Recognition of a Cro/CI family regulator by an antibody Fv

The target was a Cro/CI family transcriptional regulator from Pseudomonadota, or possibly one domain of it. Its binding site was a largely helical surface rich in basic side chains.

Target sequence: MEELKHFLNSLSLKEQRDFAERCGTTLGYLRKSISKKSILGAEICVAIERESKGEVTRKHLVPHWEFRWPELIE

Starting Fv: VH: EVQLVESGGGLVQPGGSLRLSCAASGFTFTKADMNWVRQAPGKGLEWVGQIDAKPFKYTTHYAESVKGRFTISRDDSKNSLYLQMNSLKTEDTAVYYCARIDIELYIGIDYWGQGTTVTVSS VL: DIVMTQTPLSLSVTPGQPASISCKSSQSLKDELGFTRLNWVLQKPGQSPQRLIYEASNRFSGVPDRFSGSGSGTDFTLKISRVEAEDVGVYYCMQSLGPITFGQGTKLEIK

A model of the two together, with the target as the first chain:
């Protein structure tokens, strides 16, 4: 979540809303998730990784990502 | 049009129980955090608690003054919010408001119901 | 809990004159993305509360432009540039950074 926070803070408000829309969500949802340190849904996590061009990864977003994506274990 | 309508208020003795309801319409209920806020006669607004929207797993939050006595629940299929009040005290006498936070905007409470009155008295 | 302190608690204003209400929070209301989680709420006599201002300075739809909010961090102000009879009521500041808390309310009256 720190990585997502830093990524969003590098964007203008309009760019933040655009990014959220491209991820299939809203800026309000992302703001609440960051504020409450909530785990984002799997589809949104994948979309964030795609739309941030890997700057924010699924491993960054989910503390125990191994249970959700065991295929990413090396 | 967003509408919030509370019901279930009434007169109850100390130690008694009461269940409040809030019927919601005009918005996507599953994308709202729902709150109870109360106002004692002649006093200011006091937050009672919140139940999170479905994407945040319906987590409940309570003011210390009501923890262990009050339970917030919701039924998204009926667009309804509930407050179960047990072990009522005279200090719980108030108008109870249903209040919405739209999680897509997440800018605080934007709509309030008309309120329902609870009187706890011998 | 975040404590919200309003001043004054009561205000009597001649119609057409400005009014100013202060709200102070016990800690900063800025969230992780720099948004201020402060609202202003009006309760007119005999009515339920109604929305006025969000994020310290933005009017909700339908709120007259004579209402303006300002401030950051812990110090906030609601101003009414020209008070009208319909503005009578109790004004509350509200924070939603933590568990919601309200100021004590400021009763606005016409003299």
């Amino acid at each position: 979540m720190e990585e997502l926070k830093h990524f969003l803070n590098s964007l203008s408000l309009k760019e933040q809303r655009d990014f959220a829309e491209r991820c299939g969500t809203t800026l309000g949802y992302l703001r609440k998730s960051i504020s409450k340190k909530s785990i984002l849904g799997a589809e949104i996590c994948v979309a964030i990784e795609r739309e941030s061009k890997g700057e924010v990864t699924r491993k960054h977003l989910v503390p125990h990502w191994e249970f959700r994506w065991p295929e990413l274990i090396e | 049009e967003v509408q919030l309508v509370e019901s279930g208020g009434g007169l109850v003795q100390p130690g008694g129980s009461l269940r409040l309801s809030c019927a919601a319409s005009g918005f996507t209920f599953t994308k709202a955090d729902m709150n109870w806020v109360r106002q004692a006669p002649g006093k200011g607004l006091e937050w009672v608690g919140q139940i999170d929207a479905k994407p945040f797993k319906y987590t409940t939050h309570y003011a210390e003054s009501v923890k262990g006595r009050f339970t917030i629940s919701r039924d998204d299929s009926k667009n309804s919010l509930y407050l179960q009040m047990n072990s009522l005290k005279t200090e719980d006498t108030a108008v109870y408001y249903c209040a919405r936070i739209d999680i897509e905007l997440y800018i605080g409470i934007d709509y309030w119901g008309q309120g329902t009155t609870v009187t706890v008295s011998s | 809990d975040i404590v919200m302190t309003q001043t004054p608690l009561s205000l009597s204003v001649t119609p057409g004159q400005p009014a100013s209400i202060s709200c102070k929070s016990s800690q900063s209301l800025k969230d992780e993305l720099g948004f201020t989680r402060l609202n202003w709420v009006l309760q007119k006599p005999g009515q339920s509360p109604q929305r006025l201002i969000y994020e310290a300075s933005n009017r909700f739809s339908g709120v007259p432009d004579r209402f303006s909010g300002s401030g950051s961090g812990t110090d906030f102000t609601l101003k009414i540039s020209r008070v009208e009879a319909e503005d009578v009521g109790v004004y509350y500041c509200m924070q939603s950074l933590g568990p919601i808390t309200f100021g004590q309310g400021t009763k606005l009256e016409i003299k």

All structures and outcomes described here were computed, by predicting each complex and evaluating its interface, rather than measured. Binder residues are marked VH or VL and numbered sequentially along each chain.

In the starting complex, target Lys32 formed salt bridges with VH Asp33 and Asp52, and target Arg31 with VL Asp31 and Glu55. VH Phe56, VH Tyr106 and VL Leu33 supplied packing around these pairs, while the CDR-H3 backbone hydrogen-bonded to target Gly28 and Tyr29. Each trial modified the best design so far, called the template.

The first trial introduced VH Glu104Ser/VL Leu33Gln, which weakened the predicted association relative to the template. VH Ser104 kept a backbone hydrogen bond to target Thr26 but lost the packing there and the bond to Gly28. In CDR-L1, VL Leu33 had nestled among target Lys5, Leu8, Arg31 and Ile34, whereas the polar glutamine only skimmed the surface. Either loss could have outweighed a new contact between VL Phe35 and target Leu27.

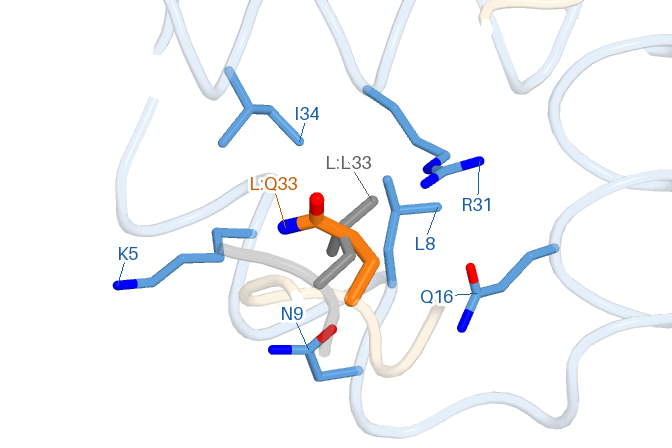
VL Leu33Gln near target Lys5, Leu8, Arg31 and Ile34, with the old side chain gray, the new one orange and target residues blue. Here and below, any dashes link polar atoms that lie close in one sampled model; the discussion ignores those that don't recur across predictions.

VL Leu33Tyr/Phe35Leu was predicted to be a strongly affinity-reducing change. VL Phe35 had rested against target Leu13 and Arg31, beside VL Leu33, and neither replacement could be placed reliably. Moving the aromatic bulk along the loop may have spoiled its fit, although the two effects could not be separated.

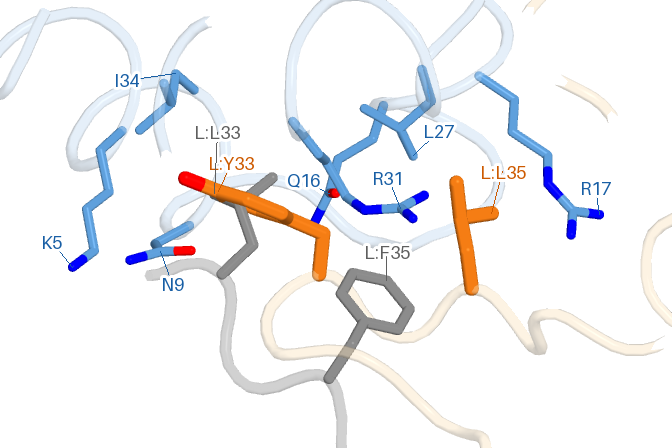
VL Leu33Tyr/Phe35Leu with target Lys5, Leu27, Arg31 and Ile34.

VL Glu32Asp strengthened predicted binding and was carried into the template. The shorter CDR-L1 side chain retained packing against target Lys5 and Ile34, and the backbone hydrogen bond to Asn9 survived. It gave up a salt bridge to target Lys5 but no longer approached the like charge of Glu2, so relief of repulsion may explain the gain.

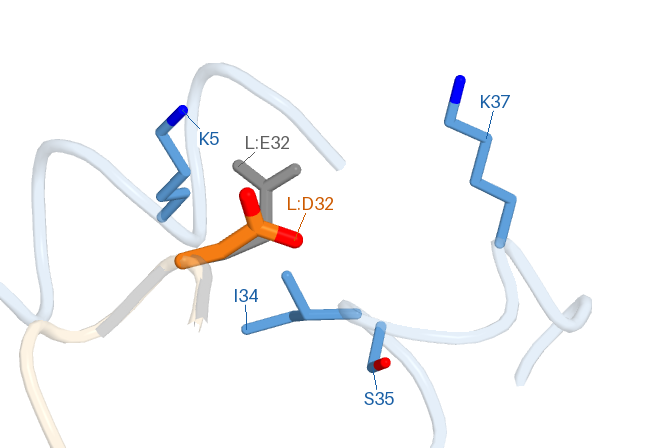
VL Glu32Asp with target Lys5, Ile34, Ser35 and Lys37.

Benchmarked against the new template, VL Leu33Trp ranked far lower for predicted binding. The leucine's contacts with target Lys5, Leu8, Arg31 and Ile34 gave way to an uncertain arrangement. The indole was probably too large for this patch, despite its hydrophobicity.

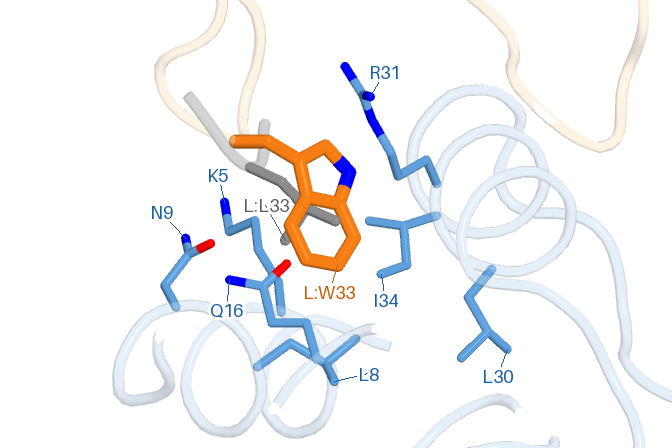
VL Leu33Trp with target Lys5, Leu8, Arg31 and Ile34.

Relative to the template, VH Ile103Met weakened the modelled association. This CDR-H3 position lost its main-chain hydrogen bond to target Tyr29, and neighbouring VH Glu104 lost its hold on target Thr26. VL Asp32 also parted from target Ile34, and a new backbone bond from VH Leu105 to target Arg31 did not compensate. The β-branched isoleucine may have supported the loop conformation better than flexible methionine.

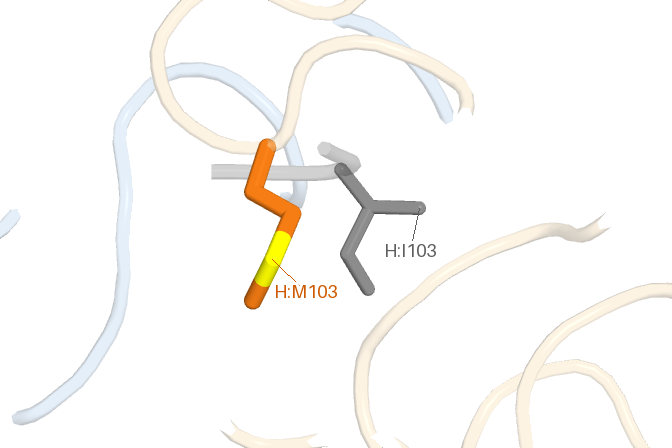
VH Ile103Met, with the old binder superposed on the new pose and no target residue near enough to draw.

The combination VH Phe56Leu/VH Tyr106Gly/VL Arg37Lys/VL Glu55Leu greatly reduced computed affinity, leaving no dependable geometry for the new residues. VH Phe56 had covered target Tyr29, Lys32, Ser33 and Ser38, and VH Tyr106 had lain against target Gly28, Arg31 and Lys32. Both rings were removed, along with the VL Glu55 carboxylate that paired with target Arg31, while the nearby positive charge at VL position 37 remained. Any of these losses could have contributed.

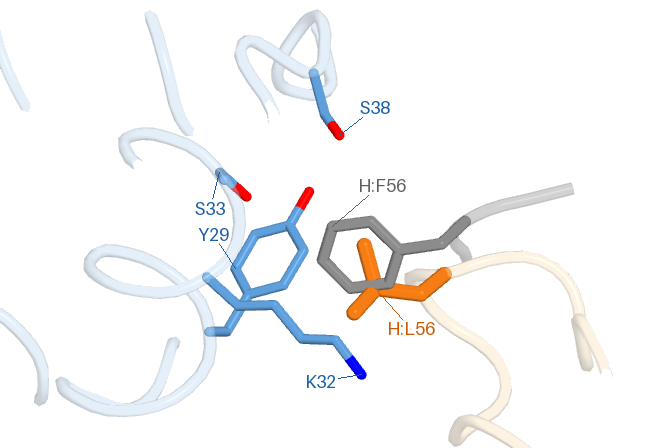
VH Phe56Leu with target Tyr29, Lys32, Ser33 and Ser38.

VH Leu105Tyr/VL Lys30Val/VL Asp32Glu/VL Arg37Ser markedly weakened predicted binding. VH position 105 stayed peripheral and VL position 30 made no lasting contact. The electrostatics looked attractive: VL Glu32 regained its salt bridge to target Lys5, the serine removed a like charge near target Arg31, and VH Asp52 and His61 engaged target Lys36. However, VH Glu104 lost its bond to target Gly28, and packing was lost from VH Tyr106 to target Arg31, VL Leu33 to target Lys5, and VL position 32 to target Ile34. The new polar contacts apparently could not repay these losses.

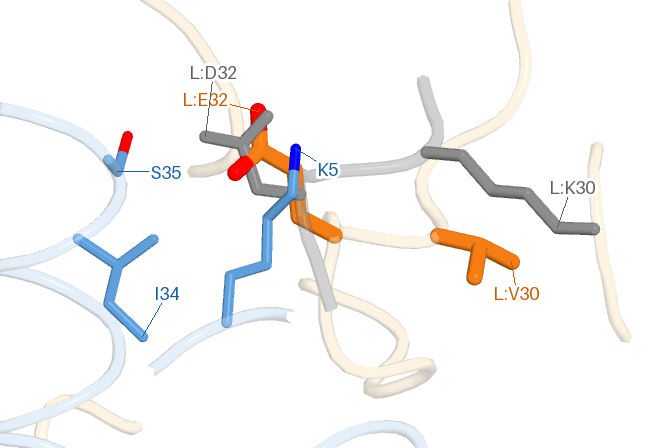
VL Lys30Val/Asp32Glu with target Lys5, Ile34 and Ser35.

Against the template, VH Ile103Thr/VL Asp32His ranked much lower for computed binding. The threonine preserved the main-chain bond to target Tyr29, and the histidine kept contacts with target Lys5 and Asn9, losing only Ile34. Removing an acid beside a basic surface may have mattered, but the contacts did not explain so large a decline.

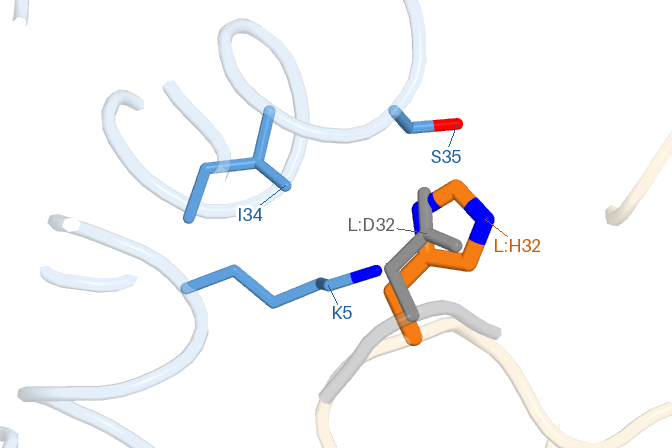
VL Asp32His with target Lys5, Ile34 and Ser35.

VH Tyr106Lys greatly weakened the predicted association relative to the template, and the lysine's placement was uncertain. The tyrosine had offered a flat face to target Gly28, Arg31 and Lys32. A flexible cation probably both forfeited that packing and repelled the two basic residues.

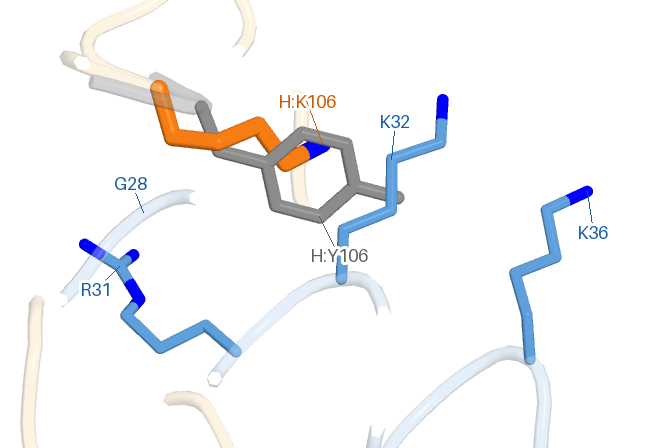
VH Tyr106Lys with target Gly28, Arg31, Lys32 and Lys36.

VH Pro55Ala/VH Ile103Pro/VH Tyr106Asp/VL Leu33Ile was strongly affinity-reducing in the model. VH Pro103, which lacks an amide hydrogen, exchanged the bond to target Tyr29 for one to Thr26, while VH Glu104 lost its own bond to that threonine. VH Asp106 retained only target Gly28, and VL Ile33 no longer reached target Leu8. Closer packing of VH Ala55 against target Tyr29 and new contacts from VH Asp52 and Leu105 did not rescue the variant. In this combination, a complementary charge seemed a poor substitute for the tyrosine ring.

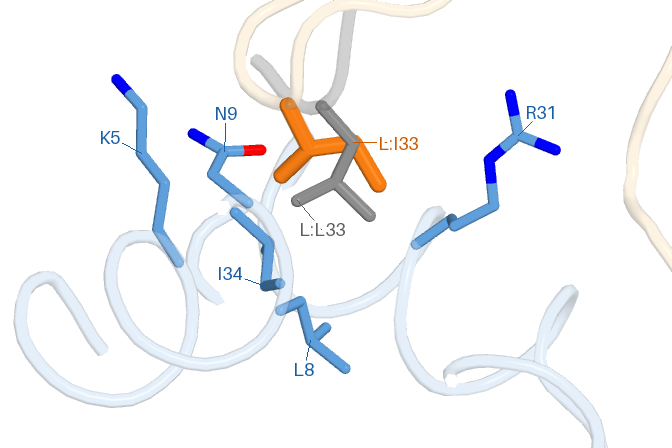
VL Leu33Ile with target Lys5, Leu8, Arg31 and Ile34.

VH Phe56Glu/VL Glu55Tyr sharply weakened predicted binding, and neither new residue could be located with confidence. The pair removed the CDR-H2 ring from target Tyr29 and Lys32 and the CDR-L2 acid from target Arg31. This suggested that the placement of rings and acids mattered, since net charge was unchanged.

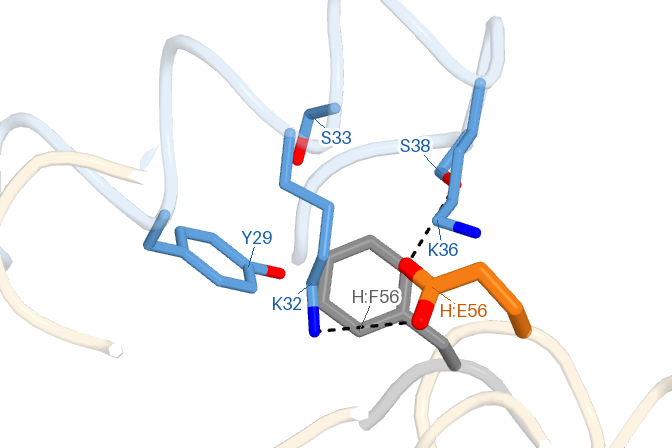
VH Phe56Glu with target Tyr29, Lys32, Ser33 and Ser38.

Compared with the template, VH Asp52Trp/Leu105Lys ranked lower for predicted binding. The tryptophan replaced a CDR-H2 salt bridge to target Lys32 with packing against Lys32 and Lys36. VH Lys105, like the leucine, merely grazed target Gly28 and Arg31, and VL Asp32 lost contact with target Ile34. Both mutations made the binder more positive, which probably suited this basic site poorly.

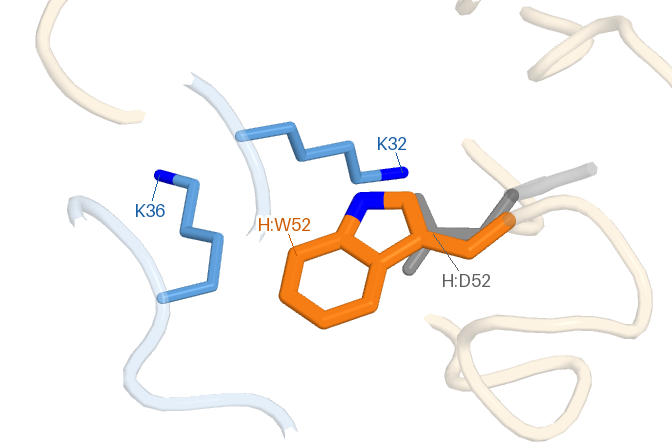
VH Asp52Trp with target Lys32 and Lys36.

VL Leu33Ile/Arg37Ser weakened the computed association relative to the template. The isoleucine kept target Lys5, Leu8 and Arg31 but traded Ile34 for Asn9. The serine removed a positive charge near target Arg31, which gained a backbone hydrogen bond from VH Tyr106. Altered branching may have impaired the fit, although a structural role for VL Arg37 could not be excluded.

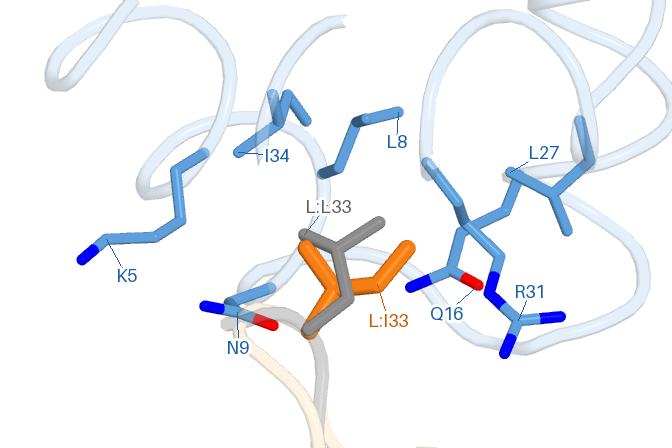
VL Leu33Ile with target Lys5, Leu8, Asn9, Arg31 and Ile34.

VH Thr30Ser/VL Asp31Glu was predicted to be affinity-enhancing, and both mutations entered the template. VH position 30, in CDR-H1, had no persistent target contact before or after, and VL Glu31 preserved the salt bridge to target Arg31. The longer acid might have paired more comfortably, but the unchanged contacts left the source of the gain unresolved.

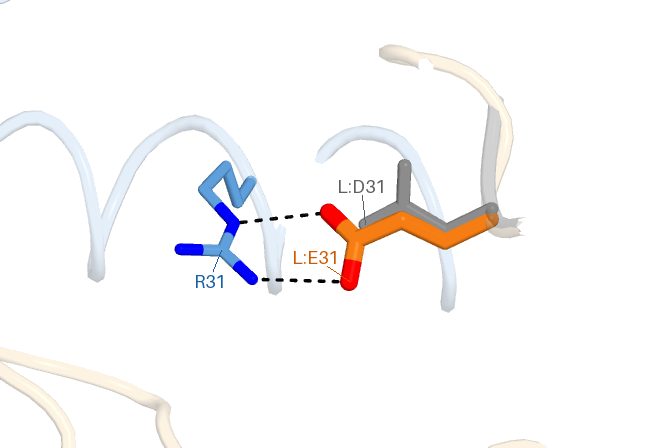
VL Asp31Glu with target Arg31.

VH Leu105Glu/VH Ile107Leu/VL Gly34Asn/VL Phe35Tyr strengthened predicted binding and was retained. Both VH positions gave up marginal contacts with target Arg31, VL Asn34 brushed target Asn9, and VL Tyr35 kept target Arg31 but lost Leu13. VL Glu31 exchanged its salt bridge for a hydrogen bond to target Ser35, VL Asp32 left target Ile34, and VL Arg37 no longer lay close to target Arg31. Reduced repulsion and an added acid offered a plausible explanation, though no single mutation could be credited.

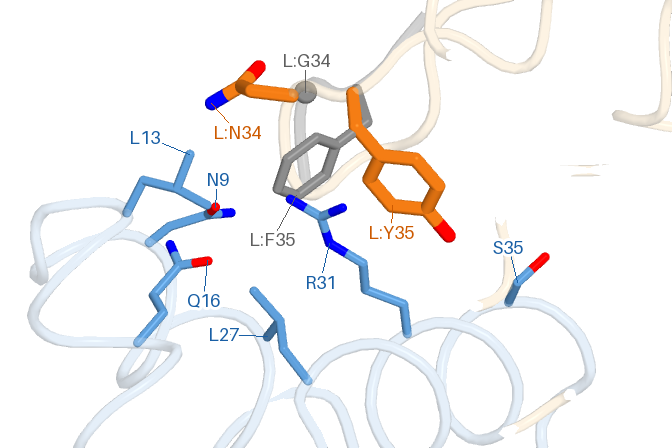
VL Gly34Asn/Phe35Tyr with target Asn9, Leu13, Arg31 and Ser35.

The best design thus carried VH Thr30Ser/Leu105Glu/Ile107Leu and VL Asp31Glu/Glu32Asp/Gly34Asn/Phe35Tyr. It ranked far above the start for predicted binding. Its interface was modelled with confidence and included a salt bridge from VL Asp32 to target Lys5.

Final Fv: VH: EVQLVESGGGLVQPGGSLRLSCAASGFTFSKADMNWVRQAPGKGLEWVGQIDAKPFKYTTHYAESVKGRFTISRDDSKNSLYLQMNSLKTEDTAVYYCARIDIEEYLGIDYWGQGTTVTVSS VL: DIVMTQTPLSLSVTPGQPASISCKSSQSLKEDLNYTRLNWVLQKPGQSPQRLIYEASNRFSGVPDRFSGSGSGTDFTLKISRVEAEDVGVYYCMQSLGPITFGQGTKLEIK

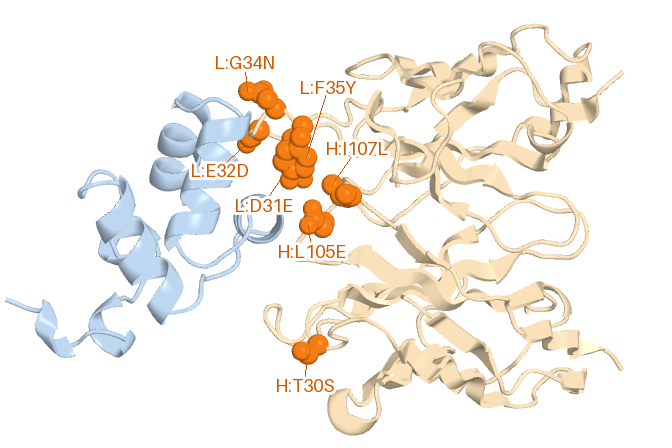
The whole final complex, with the target pale blue, the binder pale orange and side chains that differ from the start as orange spheres.

The predictions favored a binder that met this target's basic residues with both acids and closely fitted nonpolar groups. VH Asp33 and Asp52 paired with target Lys32, and VL Glu55 with target Arg31, while the rings of VH Phe56, VH Tyr106 and VL Tyr35 packed against one or both of those residues. In CDR-L1, aspartate was preferred at VL position 32 and leucine at 33, with glutamate accommodated at 31. VH Ile103 and Glu104 maintained the backbone bonds to target Thr26, Gly28 and Tyr29.

The clearest changes to avoid, each tested alone, were tryptophan at VL position 33, lysine at VH position 106 and methionine at VH position 103. Combined mutations also argued against removing the VH Phe56 ring or the acids facing target Arg31 and Lys32. Predicted gains came with adjustments to acid length and to the rim of the interface, whereas new contacts did not make up for disturbing its central packing and backbone bonds.